Side chain swaps in a minibinder against a YtkA-like domain

The binder covers a patch of strands and neighbouring loops on a YtkA-like domain-containing protein from Alphaproteobacteria. The surface mixes exposed prolines and aliphatic side chains with aspartates and arginines, and the 76-residue helical binder meets it mainly through its first two helices. All structures and outcomes here are computed from modelled interfaces, and none is measured.

Target sequence: MTALRLAGALAAAAACLSAGAFAQVGAQAPQAQVKMRAKADVACRPTSTALHYDCTIRLTNARTGEPLGGVTLTVGADMPSMPMMHSVRPVAAPPEPESGSYRARLALEMHGDWALQLNLSGPLRDRVVAIVRFEPGRAESRPGG

Starting binder: SVDYYYRRFVYNYRRYGRSEAYKRYIIDELIEELDREVRRELYELIREFYRENRDDLDEEEIEFFEDFLREFRRYV

In silico complex, binder last:
Amino acid sequence: MTALRLAGALAAAAACLSAGAFAQVGAQAPQAQVKMRAKADVACRPTSTALHYDCTIRLTNARTGEPLGGVTLTVGADMPSMPMMHSVRPVAAPPEPESGSYRARLALEMHGDWALQLNLSGPLRDRVVAIVRFEPGRAESRPGG
Amino acid sequence: SVDYYYRRFVYNYRRYGRSEAYKRYIIDELIEELDREVRRELYELIREFYRENRDDLDEEEIEFFEDFLREFRRYV
Repeated sequence: MTALRLAGALAAAAACLSAGAFAQVGAQAPQAQVKMRAKADVACRPTSTALHYDCTIRLTNARTGEPLGGVTLTVGADMPSMPMMHSVRPVAAPPEPESGSYRARLALEMHGDWALQLNLSGPLRDRVVAIVRFEPGRAESRPGG
Repeated sequence: SVDYYYRRFVYNYRRYGRSEAYKRYIIDELIEELDREVRRELYELIREFYRENRDDLDEEEIEFFEDFLREFRRYV
């Protein structure tokens, strides 16, 4: 008598359980605000002037990926291999028409790897660092791999 | 010399320590430029610095040191 194989009825019960946990709506417990963080993507191009680069900076919310418009952005730079020897004055990066895009013109002291210090203020306050390798005819972002 | 890399590391962590891009950059540089024996000496110096100064570090700096030391240890 092998009539004890009633596994079919138990499978239906298991399917009901997997559908039961879809409605999770509630205030996250935190009344303390989560510190909002930005992510930056930097692309730079050489200009006709040596050591001068035009950089486009795209700011997004690090959690949601949405563009961050309306930010007051400045860009400083120094060399991580020689941080006390080579730094440049921060410059403003005014917004471009595409939301979340900003443009800065950098005048560097030499080629090589530079850490760009992106200071954000306004609706969000943050500091973001990007590493860019600047060469006479090109610039390559090194976004941590 | 190890002293150069140590002093530079101590100077830079306050400026860049929250940055994953910087952490990746510095580990890759140390692996490429230093042999294993020097990396081991540097690791011990940085570990001692962290232990002696931990109480003066904020949470992001602590996380940076813990992550850096864990990863760099693989190369010493």

Every swap is in the binder, and each step is compared with the running best, initially the starting design.

Step 1 combines N12Y, R18E and Y22M. N12 hydrogen bonds to the backbone of target P80, and Y22 grazes the same proline. R18, in the loop after helix 1, forms a salt bridge with target D126 while lying near target R37. In silico, the trio should lower affinity sharply. The model cannot place the variant reliably. Putting a negative charge beside D126 is a plausible cause, but the swaps cannot be separated.

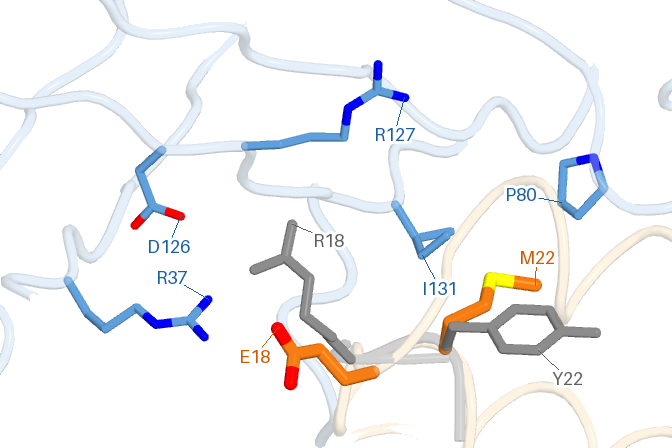
R18E and Y22M laid onto the earlier pose near target R37, P80 and D126, with old side chains gray, new ones orange and target residues blue. Throughout, dashed lines are the polar contacts of just the one model drawn; a bond that most other predictions lack is treated as absent in the text.

Step 2 is E60Y in helix 4, where the glutamate pairs with target R37. The predicted verdict is inconsequential. The tyrosine only brushes R37, and binder R24 loses touch with target G144. That salt bridge appears dispensable.

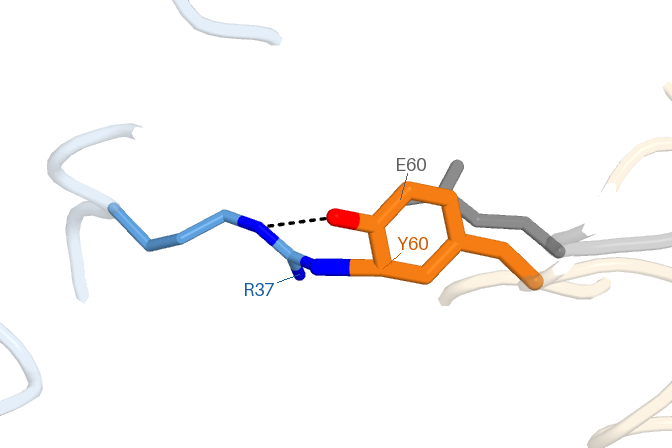
E60Y beside target R37.

Step 3 tries R18M alone, replacing the arginine that sits by target D126 and R37. With it in place, the binder is predicted to underperform the running best by a wide margin. No trustworthy pose emerges. Methionine removes both the repulsion from R37 and the attraction to D126, so the attraction may be helping to anchor the starting design.

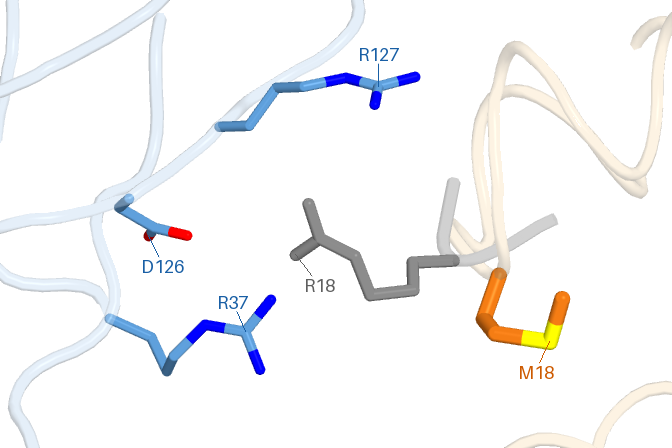
R18M with target R37, D126 and R127.

Step 4 brings R24L, F49Y and E60D. R24 in helix 2 rests against target G144, F49 in helix 3 has no consistent target contact, and E60 pairs with target R37. In silico, the set should raise affinity. L24 now lies against target P143, Y49 stays off the interface, and D60 keeps the salt bridge. Leucine against a proline ring is a sensible nonpolar match, though no swap can be credited individually. All three carry forward.

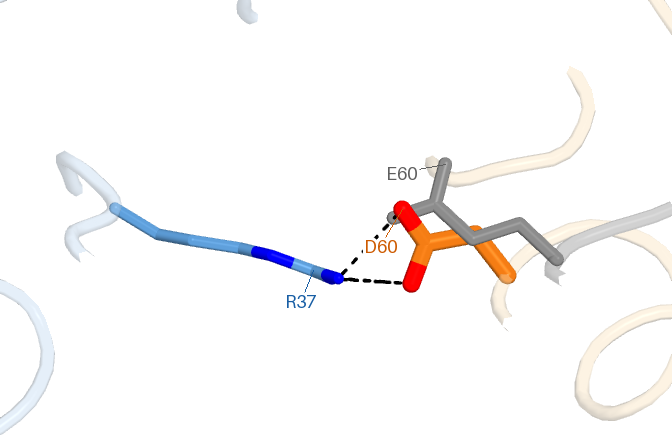
E60D beside target R37.

Step 5 is Y25W in helix 2, where the tyrosine now touches target P80, D113 and I131. The computed verdict is beneficial, and the swap is kept. Tryptophan retains those neighbours, reaches target S81 and hydrogen bonds to D113. The pose shifts, bringing binder A21 against I131 and binder Y22 against P80, while binder Y16 leaves target V129 and the bridge to target R37 opens. The indole probably suits this spot because it offers a broad nonpolar face along with an NH for the aspartate.

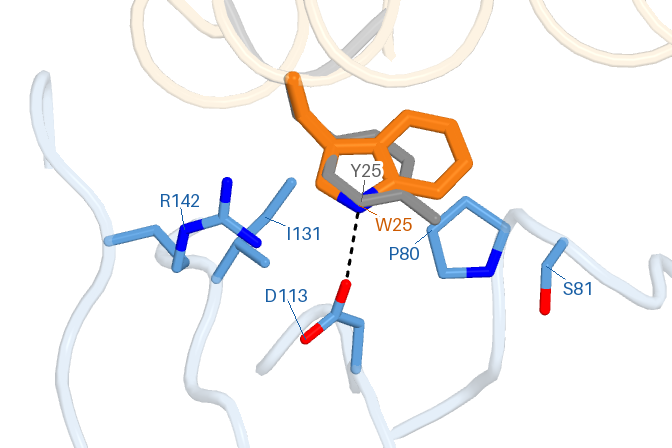
Y25W among target P80, S81, D113, I131 and R142.

Step 6 is A21T, early in helix 2, where alanine touches target I131 and G144. With threonine in place, the binder is expected to underperform the running best. T21 meets target I131 and R142, and the pose moves. Binder L24 comes off target P143, and binder D28 loses a salt bridge to target R142. This close approach may be sensitive to anything beyond a methyl group.

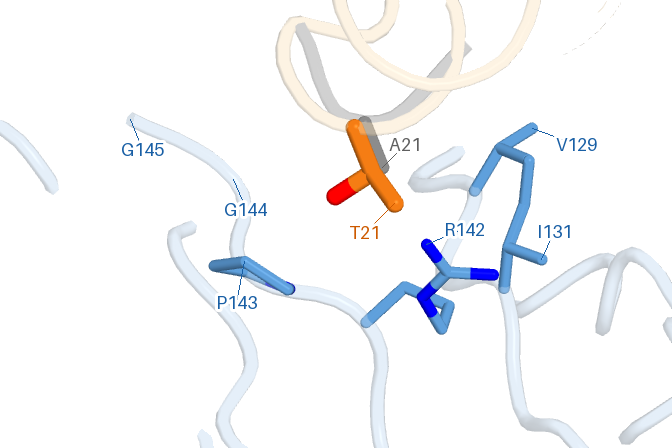
A21T with target V129, I131 and R142 to G145.

Step 7 is R18P. In the running best, this loop arginine no longer has a stable target contact. In silico, the swap should raise affinity substantially, and it carries forward. Proline makes no lasting contact either, but the binder resettles. Its N12 lies against target P80, its Y16 reaches target Q117 and its D60 pairs with target R37 again, although its S19 loses a backbone hydrogen bond to target V129. Proline may stiffen the loop in a useful shape. Methionine offered no such restraint, and it went in while the arginine still had a salt bridge to lose.

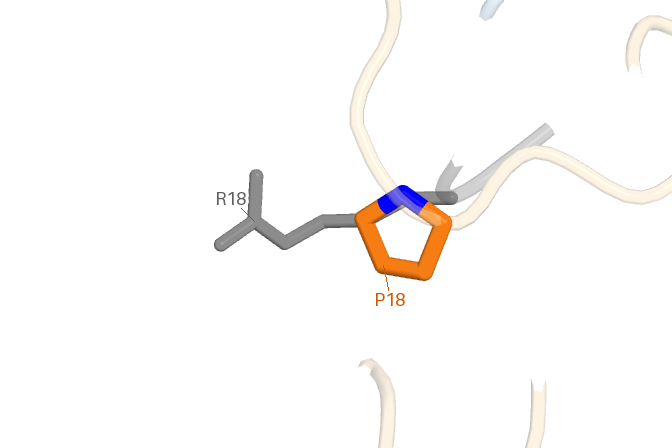
R18P, with no target residue close enough to be drawn.

Step 8 is W25K, replacing the ring that contacts target P80, S81 and I131 and hydrogen bonds to target D113. The predicted verdict is strongly detrimental. The model finds no dependable placement for the binder. Lysine could in principle pair with D113, but a thin, flexible chain presumably cannot cover the surface that tyrosine or tryptophan does.

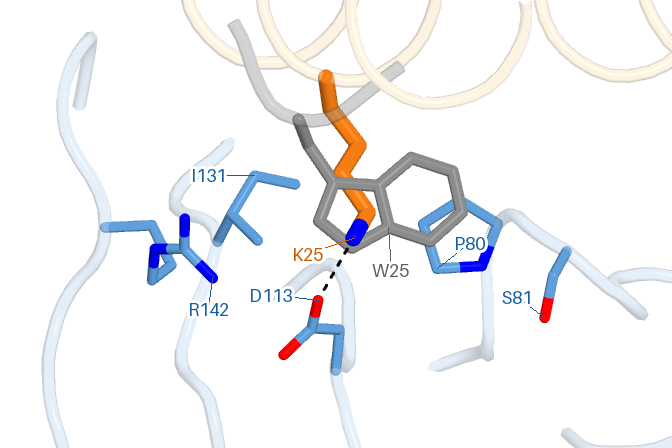
W25K among target P80, S81, D113, I131 and R142.

Step 9 is Y13F, at a helix 1 position with no regular target contact. With phenylalanine in place, the modelled binder roughly matches the running best. F13 also stays clear of the target, and binder N12 loses some contact with target P80. The hydroxyl seems to have no job at the interface.

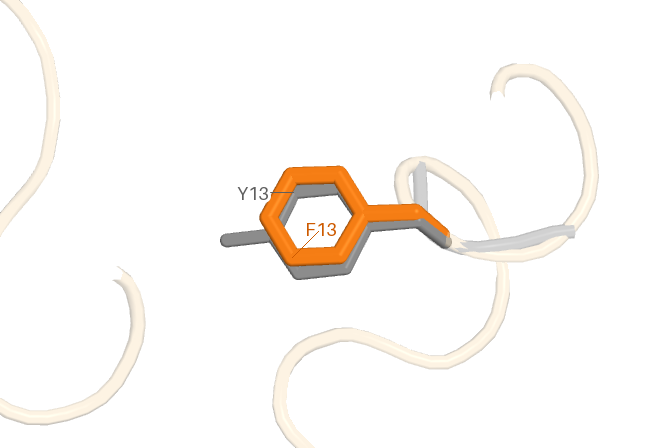
Y13F, with no target residue near enough to show.

Step 10 is Y11L in helix 1, where the ring lies against target P83 and M84. In silico, it should leave affinity about unchanged. Leucine holds neither contact, which suggests that this loop patch contributes little despite its nonpolar character.

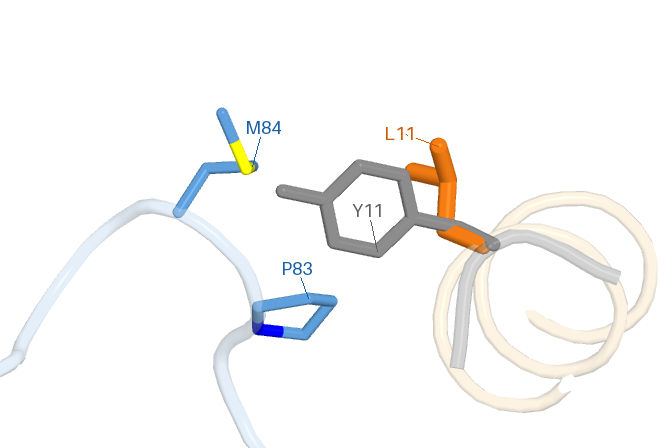
Y11L beside target P83 and M84.

Step 11 combines R8T, R15Y and Y16L, all in helix 1. R8 lies along target S81 and P83. R15 has a salt bridge to target D78 and a backbone hydrogen bond with target R127. Y16 hydrogen bonds to D78 and also touches target P80, A115, Q117 and V129. The computed verdict is heavily detrimental, and the variant has no reliable pose. Both side chains that engage D78 disappear together. Losing the well-surrounded tyrosine is a reasonable suspect, but this step does not isolate it.

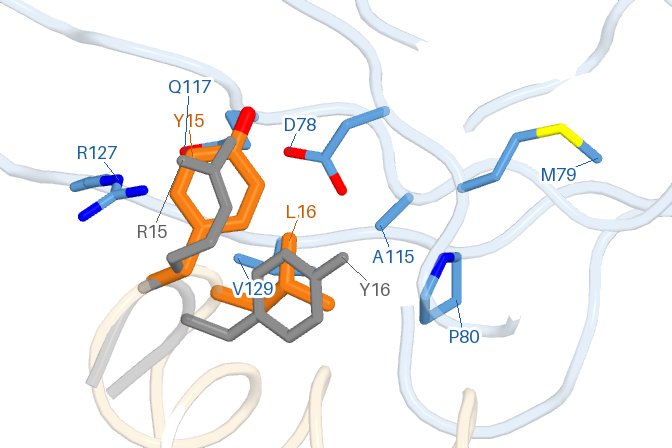
Y16L and R15Y laid onto the earlier pose near target D78, P80, A115, Q117, R127 and V129.

Step 12 is Y11W, again at the tyrosine facing target P83 and M84. With tryptophan in place, the binder is predicted to stay about level with the running best. W11 keeps both contacts, and binder R15 settles against target D78. Since neither leucine nor tryptophan matters much here, coverage of this patch is probably not what limits the design.

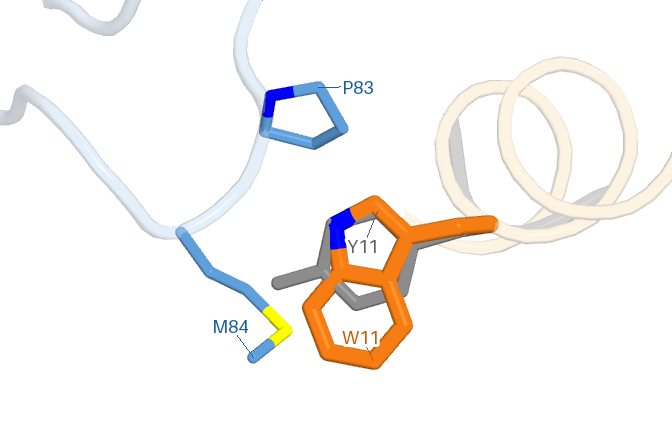
Y11W beside target P83 and M84.

Step 13 is Y4F, near the start of helix 1. The tyrosine hydrogen bonded to the backbone of target S81 in the starting design but now only skims that residue. In silico, the swap should not appreciably alter affinity. F4 skims S81 too, and binder N12 picks up target P83. The hydroxyl apparently has little left to contribute.

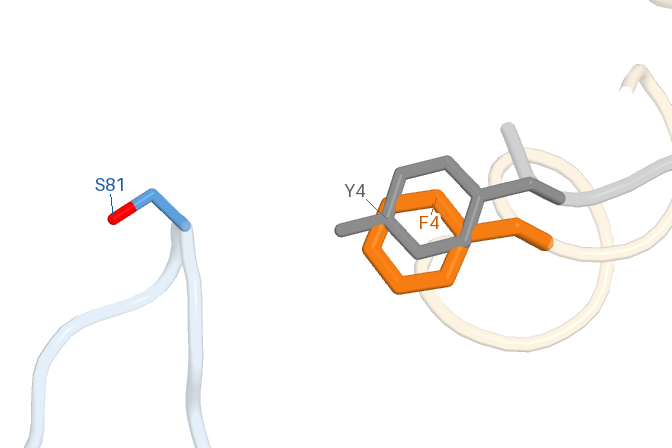
Y4F beside target S81.

Step 14 is A21S, with the alanine now resting on target G144. The predicted verdict is detrimental. Serine touches target A130 and hydrogen bonds to the backbone of target I131, and binder S19 regains its bond to target V129. However, binder Y16 loses target Q117 and binder L24 loses target P143. As with threonine, a local adjustment seems to disturb the fit nearby, and extra hydrogen bonds do not make up for it.

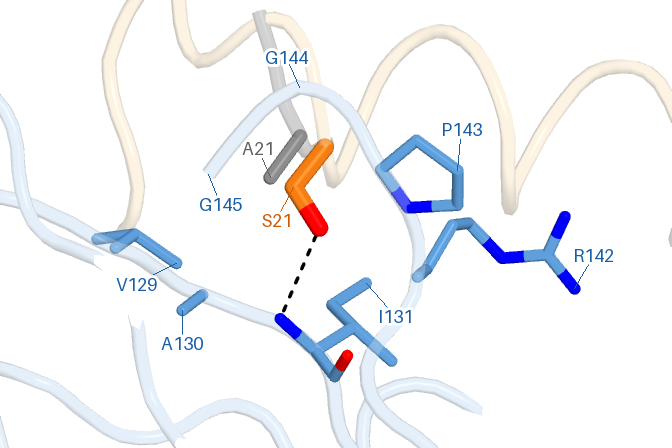
A21S with target V129 to I131 and R142 to G145.

Step 15 is R8Q, where the arginine runs along target S81 and P83. With glutamine in place, the modelled binder is on a par with the running best. Q8 stays against S81 and hydrogen bonds to its backbone. Elsewhere, binder D28 gives up target R142, while binder E29 pairs with target R133 and R142. These trades may cancel, and position 8 does not appear to need a charge.

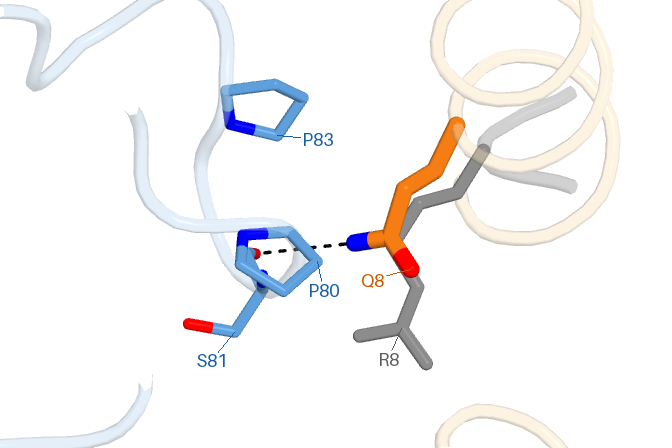
R8Q with target P80, S81 and P83.

Step 16 is R15Q, at the arginine that pairs with target D78 and makes a backbone hydrogen bond with target R127. In silico, affinity should stay much the same. Glutamine keeps the backbone bond, but the D78 salt bridge goes, as does the one from binder D28 to target R142. Both look expendable here, perhaps because exposed charges are already well served by water. This adds to the suspicion around binder Y16 in step 11.

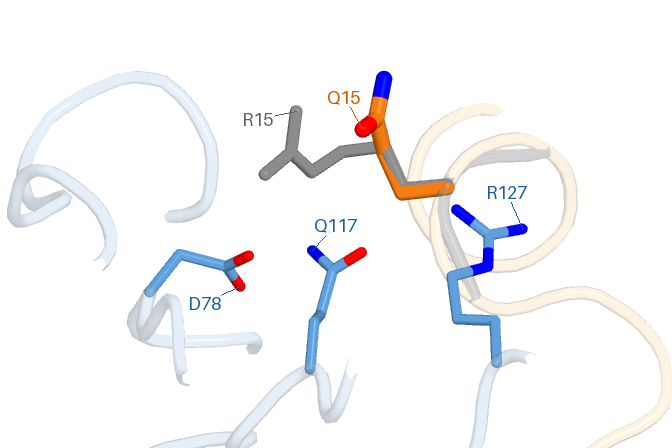
R15Q with target D78, Q117 and R127.

Step 17 combines N12S, R15H and A21R. N12 touches target P80 and hydrogen bonds to its backbone, R15 engages target D78 and R127, and A21 sits against target G144. The computed verdict is severely detrimental. S12 only grazes target P80 and P83. H15 keeps the R127 bond and hydrogen bonds to target D78 and Q117, while R21 makes glancing contact with target V129, I131, R142 and P143. The lost bond to P80 and the bulk at position 21 are both plausible causes, and neither is isolated.

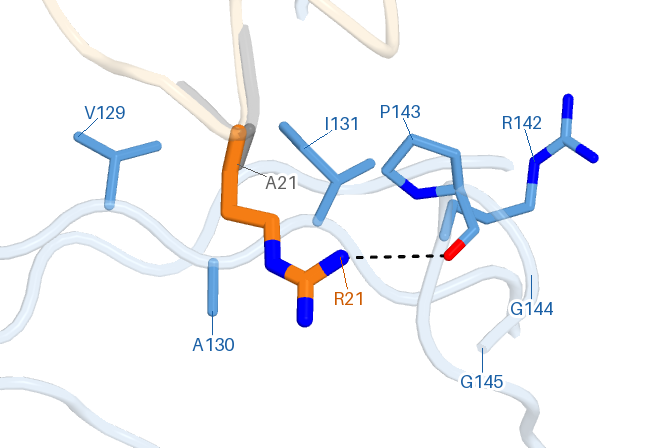
A21R with target V129 to I131 and R142 to G145.

Step 18 is A21P, replacing the methyl group that meets target G144. With proline in place, the binder is predicted to fall short of the running best. P21 still touches G144, but the pose shifts. The contacts do not explain the loss, though altered geometry at the start of helix 2 might.

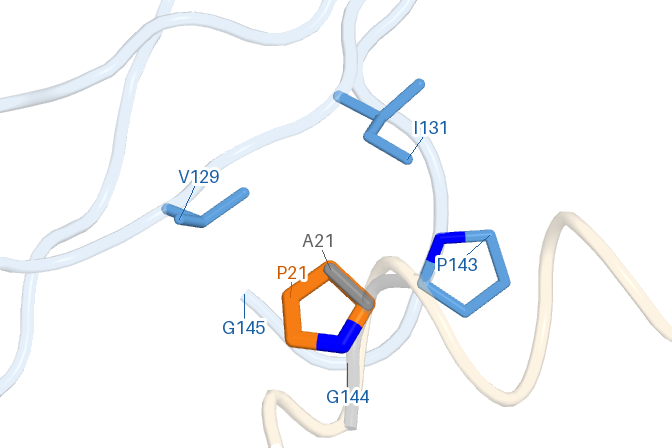
A21P near target V129, I131 and P143 to G145, with the old binder laid onto the new pose.

The overall best is the design from step 7, carrying R18P, R24L, Y25W, F49Y and E60D. Its interface is modelled with confidence, and it is predicted to bind far better than the start.

Final binder: SVDYYYRRFVYNYRRYGPSEAYKLWIIDELIEELDREVRRELYELIREYYRENRDDLDEDEIEFFEDFLREFRRYV

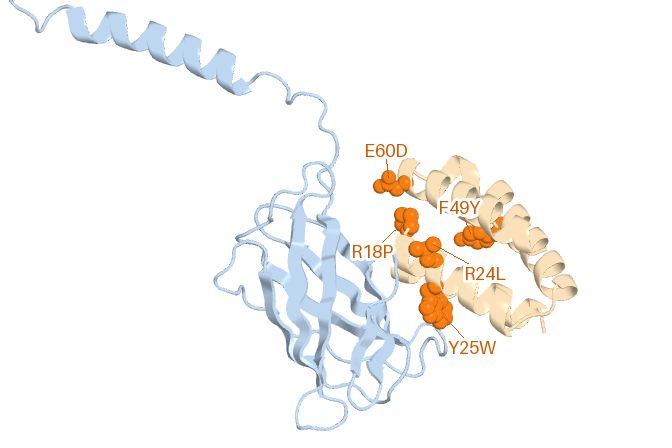
The final complex, with the target pale blue, the binder pale orange and side chains that differ from the start as orange spheres.

For this target, the predictions favor a large aromatic at binder position 25, preferably tryptophan, covering target P80 and I131 and hydrogen bonding to target D113. They favor alanine at binder position 21, beside the target's terminal loop, and proline at position 18 once the pose no longer uses the arginine there. Binder Y16, on target D78 and the surrounding strands, and binder N12, on target P80, look worth keeping, although both were changed only in combinations. Binder L24 against target P143 likewise has only shared evidence.

Binder positions 4, 8, 11, 13, 15 and 60 tolerate the single swaps tried, and the salt bridges to target D78 and R37 appear optional. The predictions argue against lysine at binder position 25, methionine at 18 in the starting design, serine, threonine or proline at 21, and replacing several helix 1 contact residues at once.